The binder, an antibody Fv, covered a mostly helical surface of a Spiroplasma helix-turn-helix domain-containing protein, along with a loop near the C-terminal end of the sequence. All structures and binding outcomes here were computed, not measured.

Target: MNFENLKKLKNEQFYRYFGIKRFHFDEMLTKLIEIENLKKTKGRKYKLSVEERLMMTLVYWKEYYTFFQMSIKYKMSASSCFRNITWAENKLSDDKDYQFLKKNINQKLRKNKKI

Starting binder: VH: EVQLVESGGGLVQPGGSLRLSCAASGFDFEDFYMNWVRQAPGKGLEWVGEIRSKSYGSTTHYAESVKGRFTISRDDSKNSLYLQMNSLKTEDTAVYYCARFSRVLYLFPTEEYYKGPWGQGTTVTVSS VL: DIVMTQTPLSLSVTPGQPASISCKSSQSLFLYKDYQYLNWVLQKPGQSPQRLIYEASNRASGVPDRFSGSGSGTDFTLKISRVEAEDVGVYYCMQLKSNITFGQGTKLEIK

The two are predicted to dock like this:
């Protein structure tokens, strides 16, 4: 299943796949893009687009995959998966006003570490 | 059908207070930013302020001309948006609209997120 | 605040002729790829404002295809390919990059 096919999902199917409403995905994506646009110096260059990094992160949160399992699913190294996912997690958690996923992120991280 | 209906306008003296309401229907109100926009007689549109969605803690931002005097709030359980106006001035005389503006990037152009009328407006007159 | 400057402020058009309205912002409204933080709003006489164009170039639901938006960065244009009597009103550009601001408005009249 690729990212382009996920864009074609109806709102209900999108919610079942990612565990969040499409509107909240679009909110997060807009935020991450605004953050990328404000960079004054070049940071790490990512192969995946901002939307692809966010989609990967949401799958990681929803499915409780390890980074190794993510690496097989996305055909990239486990360290690359780690970098893409932690980039999104860090940028979203840095927003003091954004409360929607803060609780869900903490619950997801705790469950993955126990497995 | 998405609807926005403003109320609470009226005549008030300078220095007075007034509370406007906006009743929303036809969408998941808590998921959206909401805005107040005003139009003085014979003038253009002027943004008053915004209140963000529940996911952003319903935080508020204001135009400089109203900061410190106006307060935007929302009650998501009642699908209602409010504008508390204090220390009113004659230059606050206007028709006040509530509107659903989004600066969220929609990757799916058929999404309901861009639907949303402006309300019909409610008139505030500040005059001695 | 981002200043939005519209030209012209008034436009008188013979029915069936094209019309063009320019909007310039004091800062880039670029968001991502083709997406811009710019909307167009129409206020018909005696009515509340209505959405016309979002993200610089996308027509809102129910807007006729004779309306088109274009531009990027700081320079944006609204075009009406053939003006009709129902198009009379005041057209505003607005930016959503920061605290929302509107252009001064362009009044469209039939000649």

Numbering is sequential along each chain rather than by an antibody scheme. Binder residues carry VH or VL, and unprefixed residues are the target's. At the start, VH lay along the helix around Phe23, Asp26 and Glu27 and reached the loop at Asp97 to Phe100, while VL met Ile33, Glu34, Asn37 and Glu51.

## Variant 1

With VH Ser55 to Asp in CDR-H2, predicted association was strongly disfavored relative to the parent sequence, meaning the best design so far. The serine had hydrogen-bonded to Glu27 and the Gln99 backbone and rested against Phe100. The variant could not be placed reliably, but repulsion from Glu27 is a plausible cause.

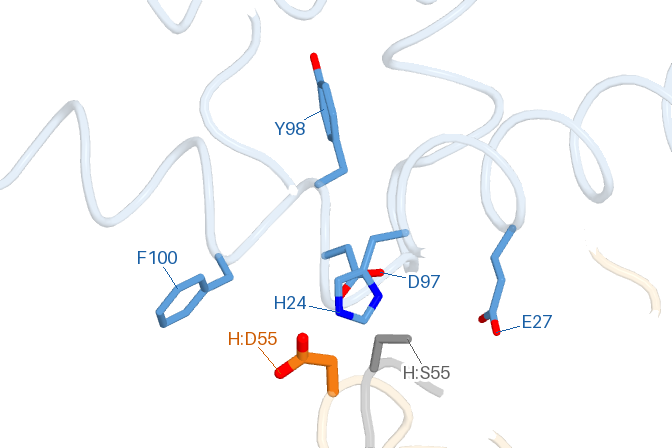
VH Ser55 to Asp near His24, Glu27, Asp97, Tyr98 and Phe100, with the old side chain gray, the new one orange and target residues blue. In every panel, a dashed line is a polar contact in that particular model; the discussion ignores those that don't recur across predictions.

## Variant 2

When the binder carried VH Phe32 to Tyr in CDR-H1, its predicted affinity fell. The phenylalanine had leaned on Phe23. A hydroxyl may suit that nonpolar contact poorly, though the new pose was too uncertain to tell.

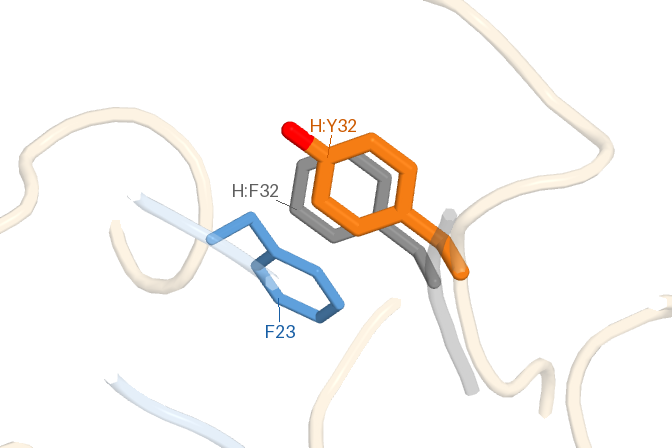
VH Phe32 to Tyr beside Phe23, with the variant laid onto the earlier pose.

## Variant 3

According to the prediction, the VH Val104 to Tyr variant bound worse than the parent sequence. This CDR-H3 valine had fitted against Phe23, Asp26 and Glu27. No dependable pose emerged, so crowding by the larger ring is only an inference.

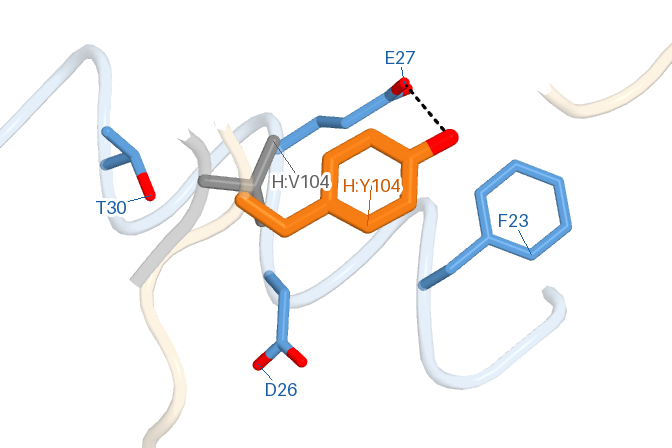
VH Val104 to Tyr near Phe23, Asp26, Glu27 and Thr30.

## Variant 4

For VL Leu31 to His in CDR-L1, the computed verdict was favorable. Histidine kept the backbone hydrogen bond to Asn37 but gave up packing against Ile33, which hardly explains a gain. Among shifts elsewhere, VH Arg103 gained a salt bridge to Glu34, while VH Asp28 lost one to Lys21. This became the parent sequence.

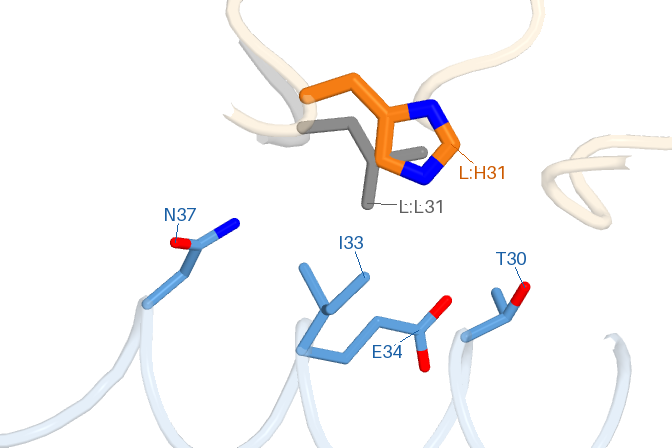
VL Leu31 to His near Thr30, Ile33, Glu34 and Asn37.

## Variant 5

With VH Leu105 to Ile, VH Leu107 to Tyr and VL His31 back to Leu, the modelled interface bound better. In CDR-H3, VH Ile105 kept its backbone bond to Thr30 and added contact with Leu29. VH Leu107 had touched Phe3 and Leu29, whereas the tyrosine reached Phe25, Leu29, Glu51 and Met55 and bonded to Asp26 through its backbone. VL Leu31 regained Ile33. Fuller packing probably helped, though this variant could not separate the mutations. All three were carried forward.

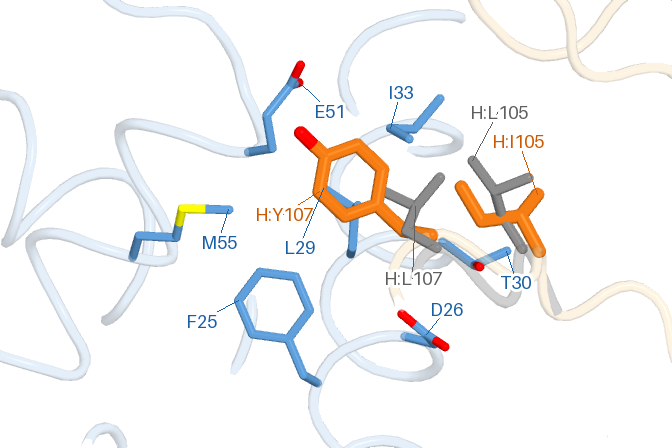
VH Leu107 to Tyr and VH Leu105 to Ile near Phe25, Asp26, Leu29, Thr30, Ile33, Glu51 and Met55.

## Variant 6

VH Pro109 to Ser within CDR-H3 was predicted to favor binding. Proline had only grazed Arg22. Serine hydrogen-bonded to the Phe23 backbone and engaged Asp26 through both backbone and side chain. It supplies an amide hydrogen and a hydroxyl that proline lacks, which likely explains the gain. The mutation joined the parent sequence.

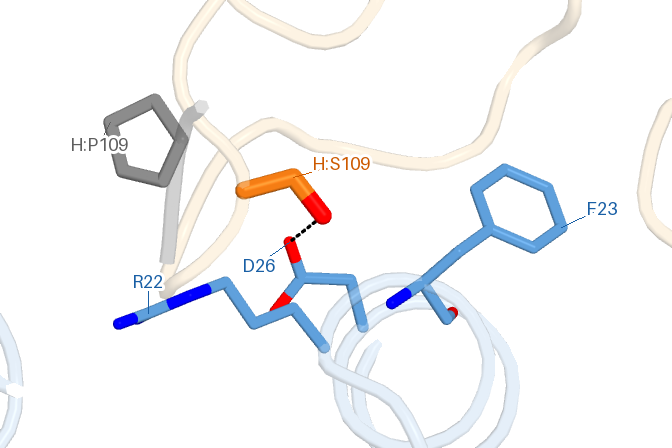
VH Pro109 to Ser near Arg22, Phe23 and Asp26.

## Variant 7

For VH Phe32 to Tyr in this new background, computed association was disfavored. The phenylalanine had touched Phe23, but tyrosine held no lasting target contact, and VH Tyr107 and VH Phe108 both lost Phe3. The position seemed to prefer a ring without a hydroxyl.

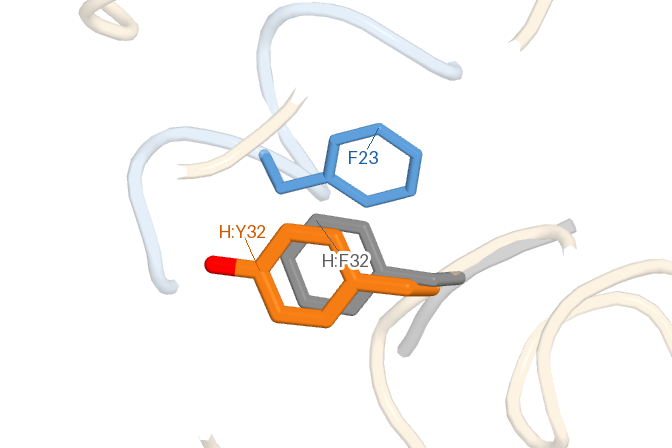
VH Phe32 to Tyr beside Phe23.

## Variant 8

When the binder carried VH Ile105 to Phe, its expected affinity dropped. The residue kept its Leu29 and Thr30 contacts and added Ile33, but nearby VH Tyr107 lost Phe25 while picking up Lys7. The extra bulk may have unsettled the loop's fit.

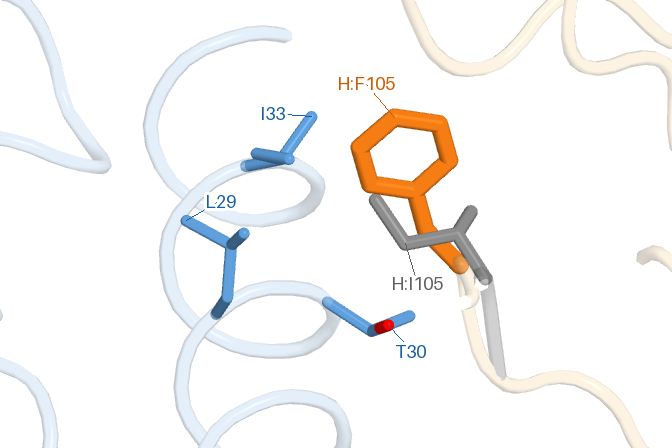
VH Ile105 to Phe near Leu29, Thr30 and Ile33.

## Variant 9

The variant combining VH Ile105 to Phe, VH Tyr107 to Pro and VH Tyr114 to Asp was predicted to bind far worse. VH Phe105 again added Ile33. VH Pro107 retained only Phe3, losing the tyrosine's broad packing and its bonds to Asp26 and Glu51, while VH Asp114 let go of Phe23. Losing both tyrosines probably hurt, but their shares could not be separated.

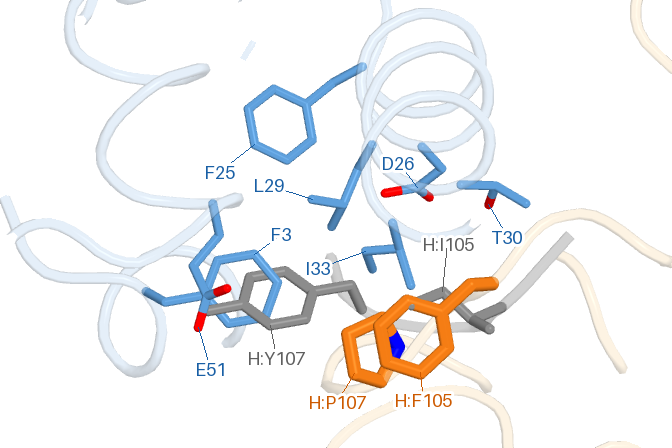
VH Tyr107 to Pro and VH Ile105 to Phe near Phe3, Phe25, Asp26, Leu29, Thr30, Ile33 and Glu51.

## Variant 10

For VH Phe108 to Tyr, the predicted verdict was strongly unfavorable. This CDR-H3 phenylalanine had nestled among Phe3, Leu6, Lys7, Phe14, Phe18, Phe25 and Met55. Tyrosine kept the backbone bonds to Arg22 and Asp26 and added packing against Arg22, but lost Phe3 and Phe18. Burying a hydroxyl in such a greasy pocket was likely costly.

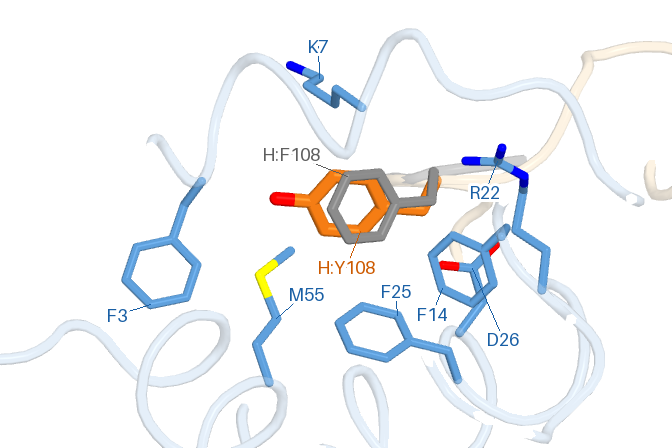
VH Phe108 to Tyr among Phe3, Lys7, Phe14, Arg22, Phe25, Asp26 and Met55.

## Variant 11

With VH Tyr107 back to Leu, the modelled interface bound far worse. Leucine held Phe3, Leu29 and the backbone bond to Asp26, but lost Phe25, Met55 and Glu51, including the hydrogen bond to that glutamate. This reversion isolated the tyrosine's importance in the parent sequence, which probably came from both its reach and its polar tip.

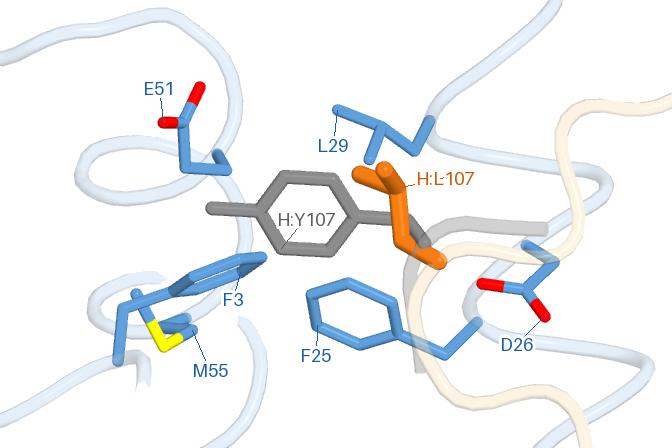
VH Tyr107 to Leu near Phe3, Phe25, Asp26, Leu29, Glu51 and Met55.

## Variant 12

Together, VH Tyr33 to Phe in CDR-H1, VH Ser109 to Lys in CDR-H3 and VL Lys33 to Pro in CDR-L1 strongly disfavored predicted binding. They removed, respectively, a hydrogen bond to Glu27, the bonds to Phe23 and Asp26, and a salt bridge to Glu51. None of the replacements made a stable target contact, and no single mutation could be blamed.

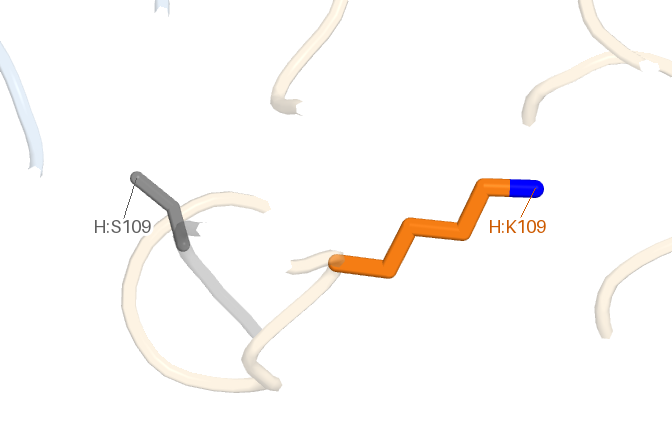
VH Ser109 to Lys, with the old binder laid onto the new pose and no target residue close enough to draw.

## Variant 13

For the binder carrying VH Ser109 to Trp, modelled association was disfavored. Tryptophan lay against Arg22 and Phe23 and kept the backbone bond to Asp26, but both hydroxyl-mediated bonds disappeared. VH Ser55 also lost its backbone pairing with Gln99 and Phe100. The added packing apparently could not replace those bonds.

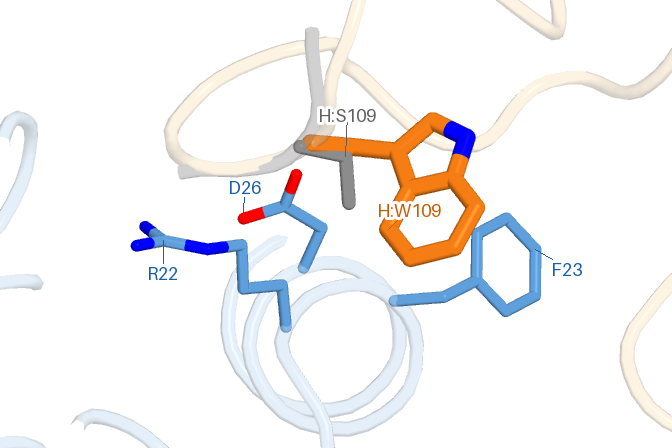
VH Ser109 to Trp near Arg22, Phe23 and Asp26.

## Variant 14

With VH Arg103 to Lys in CDR-H3, computed affinity fell. Both residues formed a salt bridge with Glu34, so the local contacts did not explain the result. Farther away, VH Ser55 lost its backbone bond to Phe100, and VH Tyr56 its packing against Asp95.

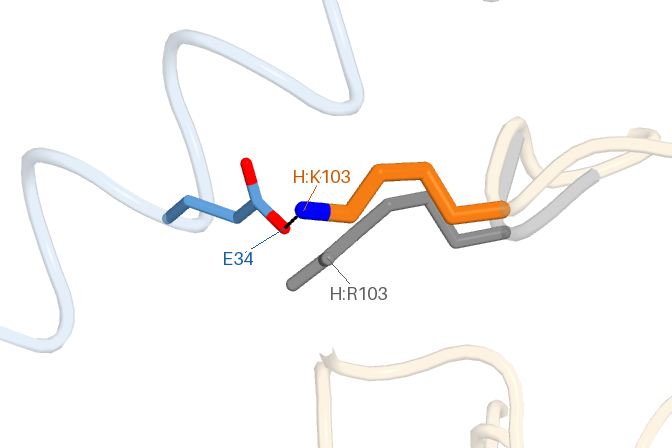
VH Arg103 to Lys beside Glu34.

## Variant 15

According to the prediction, the VH Phe108 to Leu variant bound about as well as the parent sequence. Leucine lost Leu6, Phe18 and Met55 but kept Phe3, Lys7, Phe14, Phe25 and both backbone bonds, and added packing against Arg22. The pocket seemed to need nonpolar character more than aromaticity. The parent sequence kept phenylalanine.

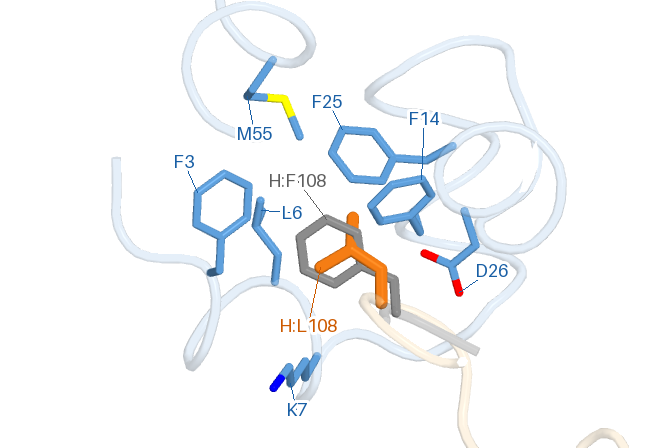
VH Phe108 to Leu among Phe3, Leu6, Lys7, Phe14, Phe25, Asp26 and Met55.

## Variant 16

For VH Tyr114 to His, VL Tyr32 to Arg and VL Tyr37 to Arg, the computed verdict was unfavorable. VH His114 only brushed Phe23, where tyrosine had packed. In CDR-L1, VL Arg32 stayed against Ile33 and traded packing and a hydrogen bond with Glu51 for a salt bridge, while VL Arg37 lost Glu34. Complementary charge apparently did not offset the combined losses.

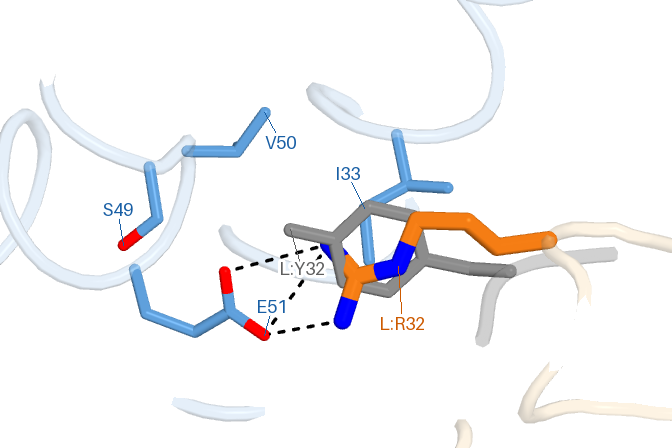
VL Tyr32 to Arg near Ile33, Ser49, Val50 and Glu51.

## Variant 17

With VH Ser55 to Ile, the interface was predicted to bind worse. Isoleucine touched His24 but gave up the hydrogen bond to Glu27 and the backbone pairing with Gln99 and Phe100, and neighboring VH Tyr56 lost Asp95. Taken with the aspartate result, this suggested a site suited to a small, neutral, polar residue.

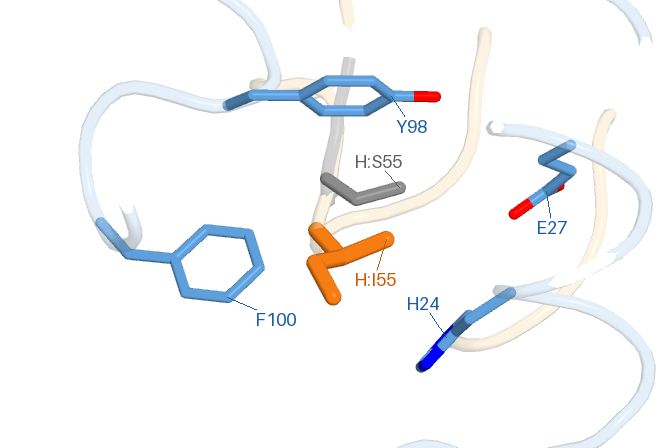
VH Ser55 to Ile near His24, Glu27, Tyr98 and Phe100.

## The resulting design

The best design was variant 6, which differed from the start by VH Leu105 to Ile, VH Leu107 to Tyr and VH Pro109 to Ser. It was predicted to bind far better than the starting binder, with a confidently modelled interface.

Final binder: VH: EVQLVESGGGLVQPGGSLRLSCAASGFDFEDFYMNWVRQAPGKGLEWVGEIRSKSYGSTTHYAESVKGRFTISRDDSKNSLYLQMNSLKTEDTAVYYCARFSRVIYYFSTEEYYKGPWGQGTTVTVSS VL: DIVMTQTPLSLSVTPGQPASISCKSSQSLFLYKDYQYLNWVLQKPGQSPQRLIYEASNRASGVPDRFSGSGSGTDFTLKISRVEAEDVGVYYCMQLKSNITFGQGTKLEIK

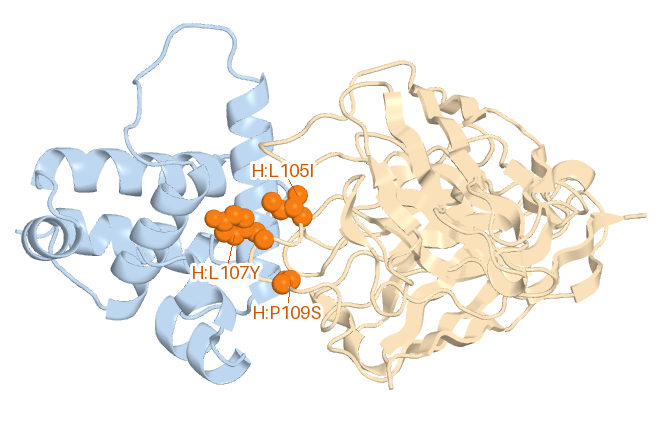
The whole final complex, with the target pale blue, the binder pale orange and side chains that differ from the start as orange spheres.

## What this target wants

The predictions favored an interface centered on CDR-H3, with tyrosine at VH 107 to span a nonpolar patch and bond to Glu51, phenylalanine or leucine at VH 108 for the hydrophobic pocket, and serine at VH 109 to bond to Asp26 and the Phe23 backbone. Around that core, they favored arginine at VH 103, compact aliphatic residues at VH 104 and VH 105, phenylalanine at VH 32 against Phe23, and serine at VH 55 beside the target's loop. They also supported keeping VH Tyr33, VH Tyr114 and the VL contacts to Glu34 and Glu51, though these were only changed in combinations.

The predictions argued against a hydroxyl at VH 32 or VH 108, large rings at VH 104, VH 105 or VH 109, and an acidic or branched nonpolar residue at VH 55. A new contact was generally a poor trade when it cost established hydrogen bonds or disturbed a neighbor's packing.